# Shaping a helical minibinder against a DUF4296 protein

The target is a DUF4296 domain-containing protein from a Bacteroidota bacterium; the sequence shown may be just one domain of it.

Target sequence: MKTLLSTFILLLLLSSCKKEIENVYAIDPVYVSQSGQKNNLKSDLQFVSIAYSDLFGQQISVQELNALLAGYNSVGDKALVIDLIIRNLLVKPGIIKSTQQDMQNDPDAFIDATFERFFVREANEMERWYFGNSIKANSQLLPEDIYYALMSAEEYRHY

The site lies mainly on the helices and loops between target residues F115 and E155, where aromatic and aliphatic side chains mix with polar ones. The binder is a helical miniprotein of 63 residues.

Starting binder: SNSVLPMAFRIFQRLSRDGDPSPEGIEEALEEIREYKEENPDLSEADKKILDALEDYLRKLLQ

Backbone model:
């Protein structure tokens, strides 16, 4: 009778399930910054889930999340992995984006909406001035260029 | 391709993190922009305009 072996295998399976459950629940962003500054670094799972939701307006599936993270697992440079994920998401069909014409016609409205979308705040005077002038100076600038700038920032990496 | 917008925005956020930027912080940012231009001599006209505008803004803050 091999009851001890069966018990050992069951215990190993419970450990594996616990790890999977923890990975899924690591997407849940339950923390608060005292200063109102975003001092807590997003985990890779949180980053991808939030970035996807901000771009597509819907929650990423576990299958898509695992595929994106697995696709860069062999890359040792974490900053490079984050940048590649942002670039990959921005070229996917179905992102919610402004038109270039709407951005060029009312840059201040676009900037404030974009900051609210990615940072949950309005742009400050320096940020609005900088991005406003950049948009006015470059008629070829795309909304995705602004999304990329915000998603690449340290503020987006922290919560 | 590689826009300078993320790098320029990172400089703005670092300078504004704790309120008004210090003169020392502004000078460091100007040096960072200058070094970037030297290391990237093939910047597009649009990218150059973005960095030039940032430098002009920072120099006005020092005055």
């Amino acid at each position: 009778m091999k009851t001890l072996l069966s018990t050992f295998i069951l215990l190993l399976l419970l450990s594996s399930c616990k790890k999977e459950i923890e990975n899924v629940y690591a997407i849940d962003p339950v923390y608060v910054s005292q200063s109102g500054q975003k001092n807590n670094l997003k985990s890779d799972l949180q980053f991808v889930s939030i970035a996807y939701s901000d771009l597509f307006g819907q929650q990423i599936s576990v299958q898509e999340l695992n595929a994106l993270l697995a696709g860069y697992n062999s890359v040792g440079d974490k900053a490079l992995v984050i940048d590649l994920i942002i670039r990959n998401l921005l070229v996917k069909p179905g992102i919610i984006k402004s038109t270039q014409q709407d951005m060029q016609n009312d840059p201040d409205a676009f900037i404030d909406a974009t900051f609210e979308r990615f940072f949950v705040r309005e742009a400050n005077e320096m940020e609005r001035w900088y991005f406003g002038n950049s948009i006015k100076a470059n008629s070829q600038l795309l909304p995705e260029d602004i999304y990329y700038a915000l998603m690449s920032a340290e503020e987006y990496r922290h919560y | 391709s590689n826009s300078v917008l993320p790098m320029a925005f990172r400089i703005f956020q670092r300078l504004s993190r704790d309120g008004d930027p210090s003169p020392e912080g502004i000078e460091e940012a100007l040096e960072e922009i200058r070094e970037y231009k030297e290391e990237n001599p093939d910047l597009s006209e649009a990218d150059k305009k973005i960095l030039d505008a940032l430098e002009d803004y920072l120099r006005k803050l020092l005055q």

All structures and binding outcomes here are computed predictions, and none has been measured. Each variant makes one change to the current lead, the best design so far, and is compared with it. The starting design, which has no reliably modelled placement on the target, is the first lead.

## Positions along binder helices 1 and 3

Y57A, in helix 3, leaves predicted binding about the same. The change removes a large aromatic ring, but neither design docks convincingly, so no contact can be said to be lost.

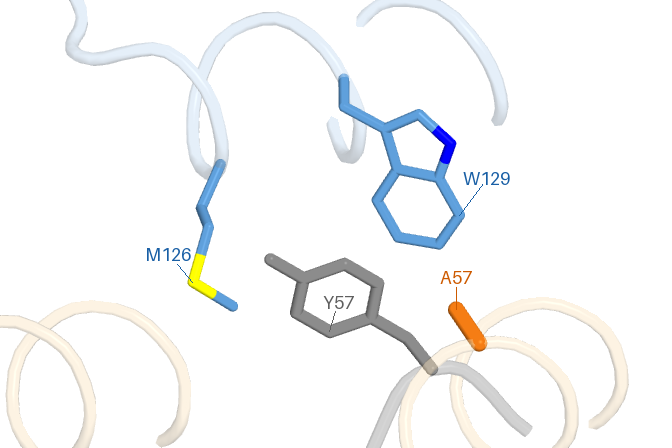
Y57A near target M126 and W129, with the old side chain gray, the new one orange and target residues blue, as in all close-ups. Only one of the repeated predictions is pictured each time, with dashes for its possible hydrogen bonds; the text goes by what most predictions agree on, which may be fewer bonds.

F9M, in helix 1, also makes little difference to predicted binding. A flexible hydrophobic chain replaces the ring, and the binder's position stays uncertain.

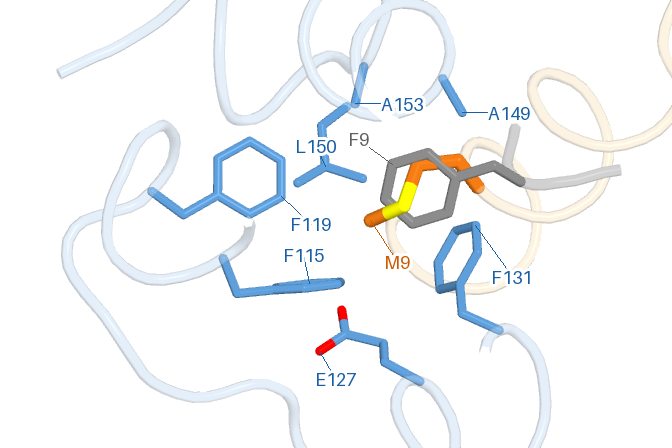
F9M with target F115, F119, F131 and L150.

With L5N, near the start of helix 1, the binder is predicted to bind more weakly. No trustworthy contacts explain this, though asparagine is both more polar than leucine and less favorable in a helix.

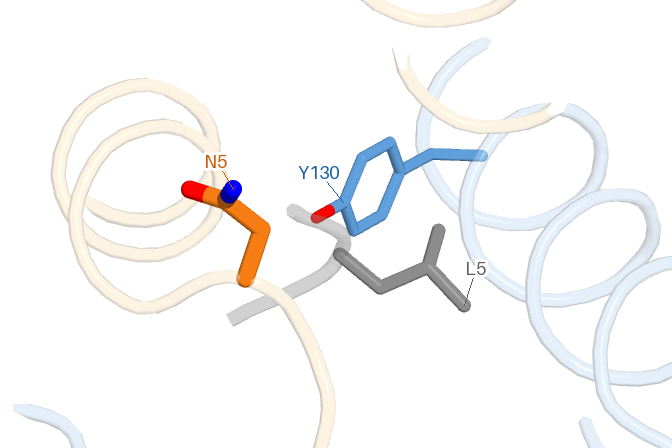
L5N beside target Y130, with the old binder laid onto the new pose.

Y57W is predicted to bind about as well as the lead. A larger ring does no more to settle the binder than removing the ring did.

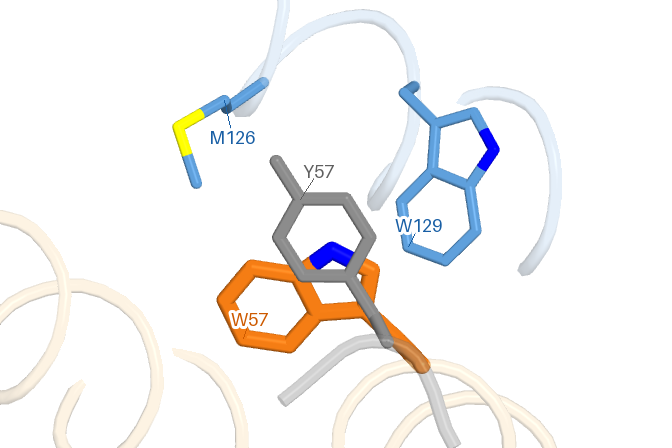
Y57W near target M126 and W129.

For F9L, predicted binding is essentially unchanged. Leucine keeps the position hydrophobic, and the docking remains unresolved.

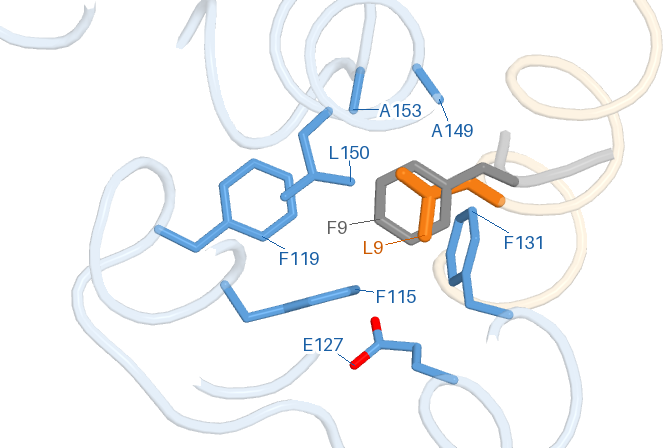
F9L with target F115, F119, F131 and L150.

A46L, early in helix 3, has no clear effect on predicted binding. The added hydrophobic bulk yields no dependable placement.

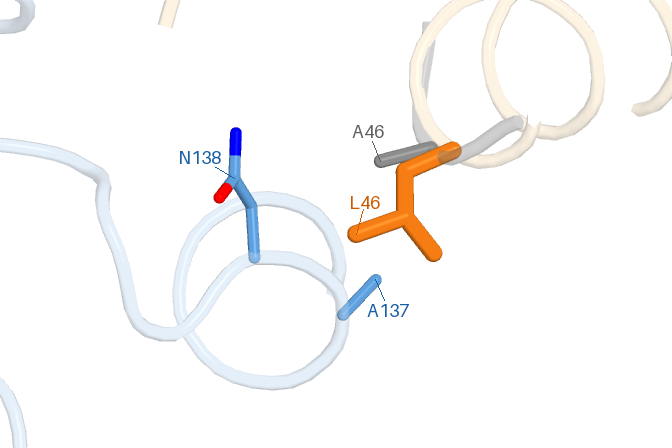
A46L near target A137 and N138, with the old binder laid onto the new pose.

L5M holds predicted binding level, again without a reliable model of the complex. Set beside L5N, it suggests that position 5 prefers a hydrophobic, helix-friendly residue.

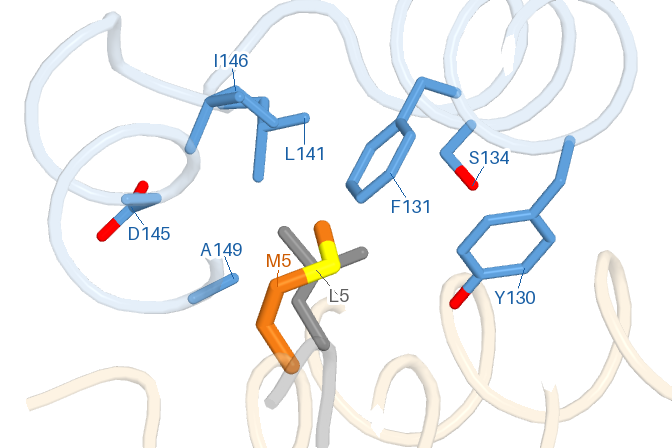
L5M with target Y130, L141 and D145.

A46Q is predicted to bind much as the lead does. A polar amide, like leucine before it, leaves the binder's position in doubt.

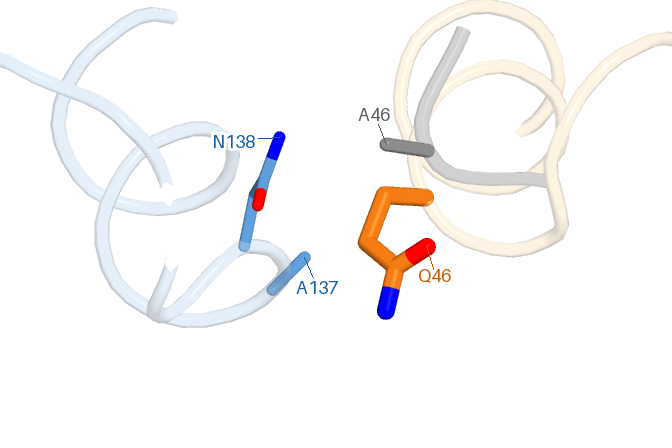
A46Q near target A137 and N138.

R17K, in helix 1, brings no real shift in predicted binding. The positive charge is preserved, and there are no firm contacts to compare. None of these changes is kept, so the starting design is still the current lead.

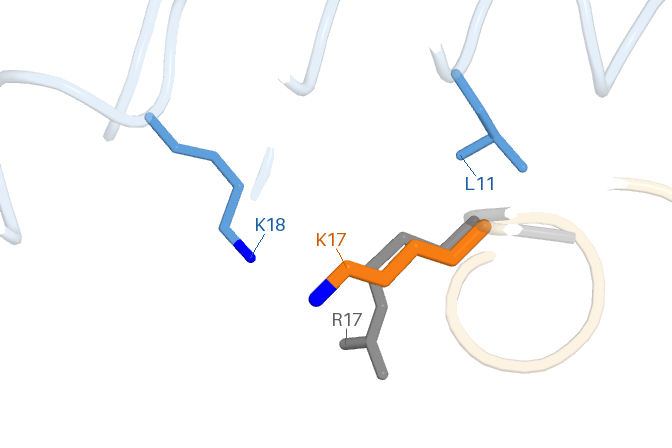
R17K with target L11 and K18, with the old binder laid onto the new pose.

## Helix 3 and the target's W129 and N133

Y57E comes out about even with the lead in predicted binding. The model does now place the binder, with E57 resting against target W129, but this brings no overall advantage and Y57 stays.

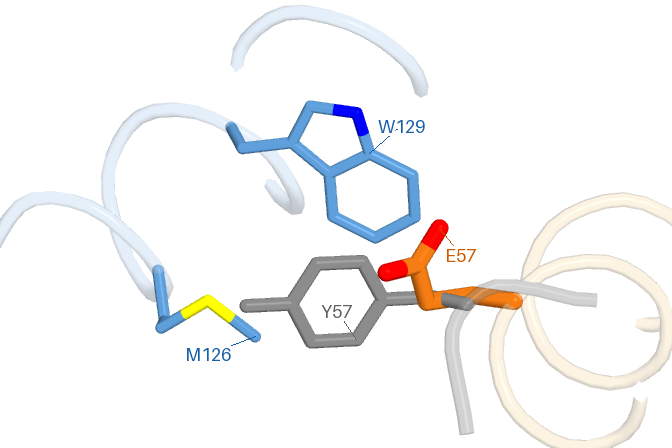
Y57E beside target M126 and W129.

A53D, a turn earlier in helix 3, is predicted to bind more tightly. The alanine design had no settled placement, whereas this one docks with D53 just grazing target W129 and N133. A carboxylate can accept a hydrogen bond from an asparagine amide, but such light contact does not by itself explain the gain. The A53D variant becomes the current lead.

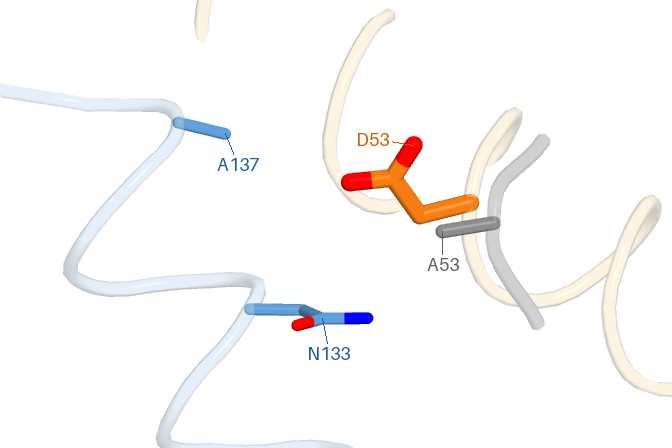
A53D near target N133 and A137.

## Helix 1 and the target's hydrophobic surface

F9I is predicted to bind more weakly. In the current lead, F9 nestles among target F115, F119, F131, L150 and A153; with isoleucine, the binder no longer docks reliably. A shorter side chain that branches next to the backbone probably fills this hydrophobic pocket poorly. Methionine and leucine lack that branch, but they were tested in a design with no settled placement, so their neutral results do not show that they can replace the ring here.

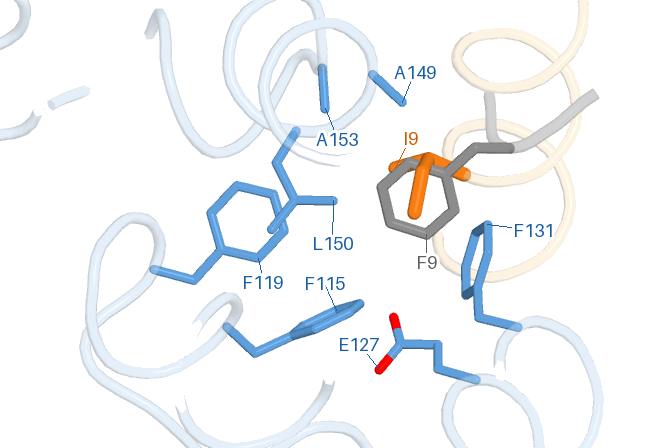
F9I with target F115, F119, F131, L150 and A153.

P6E also weakens predicted binding. The binder's proline lies against target Y148 and A149, and with glutamate the placement becomes uncertain. Proline is well tolerated at the start of a helix and offers a compact nonpolar surface, which likely suits this patch better than a flexible, charged chain.

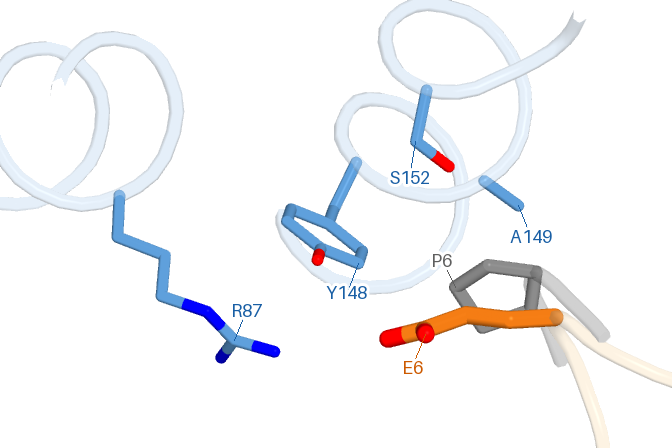
P6E with target R87, Y148, A149 and S152.

The F12K variant is predicted to bind far more weakly. F12 sits against target M126 and E127, and the lysine design loses its defined placement despite that nearby acid. A likely reason is the cost of putting a charge where a nonpolar side chain covers the target's methionine. The lead still carries only A53D.

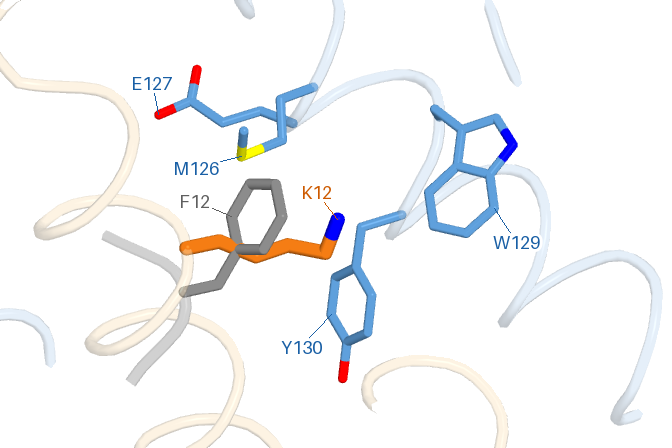
F12K with target M126, E127, W129 and Y130.

## Both helices around the target's Y130

With A8G, in helix 1, the binder is predicted to bind far more tightly. A8 presses on target Y130, while glycine makes only faint contact with it. The gains appear elsewhere: the backbone of binder V4 and L5 now hydrogen-bonds to Y130, and binder F12 gives up target E127 and meets W129.

Glycine usually destabilizes a helix, but here removing the methyl group seems to make room for the tyrosine to reach the backbone. A smaller residue can thus improve the contacts its neighbors make. A8G joins A53D in the current lead.

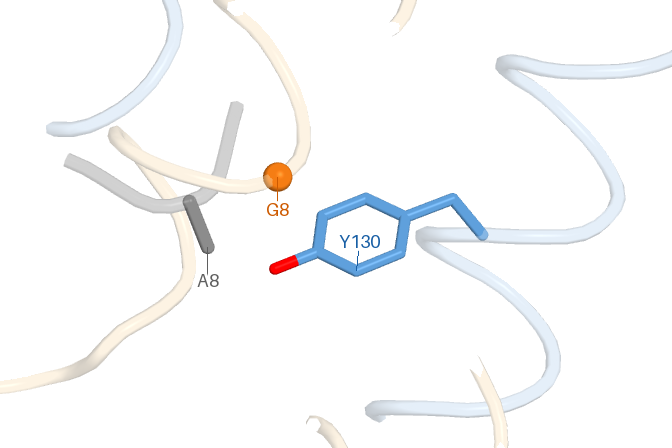
A8G beside target Y130.

I50H, in helix 3, is predicted to bind more weakly. Isoleucine contacts target Y130 and S134; histidine keeps both and adds packing and a hydrogen bond with target N133. The contacts alone therefore do not account for the loss. Perhaps an aliphatic side chain fits the tyrosine better, or the new bond fails to repay the cost of taking a polar ring out of water. I50 stays.

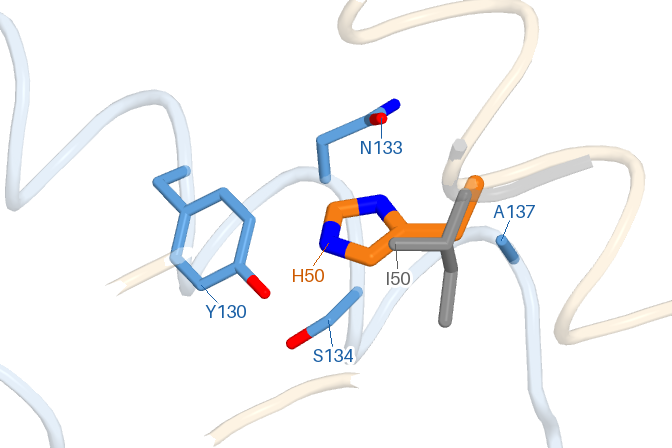
I50H with target Y130, N133, S134 and A137.

F12M, back in helix 1, tightens predicted binding. In the current lead, F12 touches target M126, W129 and Y130, and methionine retains M126 and Y130. Farther along the helix, binder L15 now reaches target M126, and binder S16 hydrogen-bonds to target N124.

The slimmer, flexible side chain may let this part of the helix settle closer. Together with F12K, the result suggests that position 12 needs nonpolar character more than it needs a ring. F12M is kept.

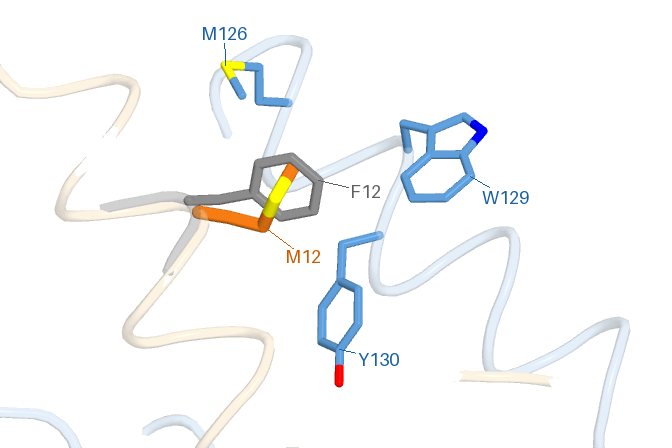
F12M with target M126, W129 and Y130, with the old binder laid onto the new pose.

## The assembled interface

The best design overall combines A8G, F12M and A53D. It is predicted to bind far more tightly than the starting design, and its interface is modelled with confidence.

Final binder: SNSVLPMGFRIMQRLSRDGDPSPEGIEEALEEIREYKEENPDLSEADKKILDDLEDYLRKLLQ

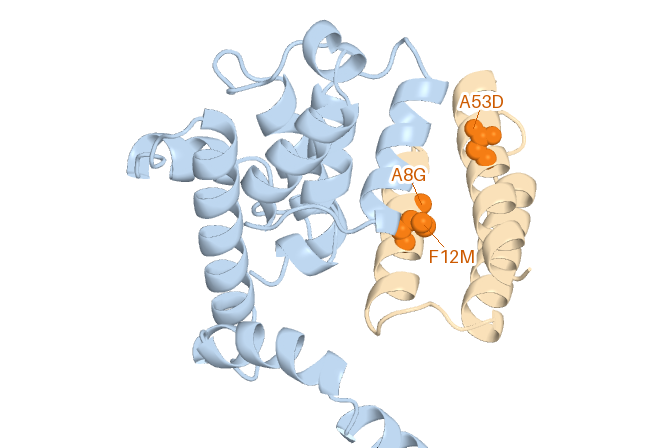
The final complex, with the target pale blue, the binder pale orange and the side chains that differ from the start as orange spheres.

## What this target wants from a binder

The predictions favor a binder that surrounds target Y130. In the final model, binder L5, M12, I50 and L54 pack against it, and the backbone of V4 and L5 hydrogen-bonds to it. Glycine at position 8 appears to leave the space this requires.

Along helix 1, the models favor hydrophobic side chains of the right shape: phenylalanine at 9 for the pocket lined by target F115, F119, F131 and L150, proline at 6 against target Y148 and A149, and methionine at 12 against target M126. Position 5, which also reaches target L141, does well with leucine. Binder Q13 and S16 add hydrogen bonds to target E155 and N124, though neither position was varied.

On helix 3, the predictions favor isoleucine at 50 and aspartate at 53, which hydrogen-bonds to target N133 in the final model. Binder A46 touches target N138, and binder Y57 lies on target M126 and W129. Both positions tolerated substitution, but were tested only on the poorly placed starting design.

The changes to avoid, by these predictions, are charges at 6 and 12, asparagine at 5, isoleucine at 9 and histidine at 50, even though the last adds a hydrogen bond.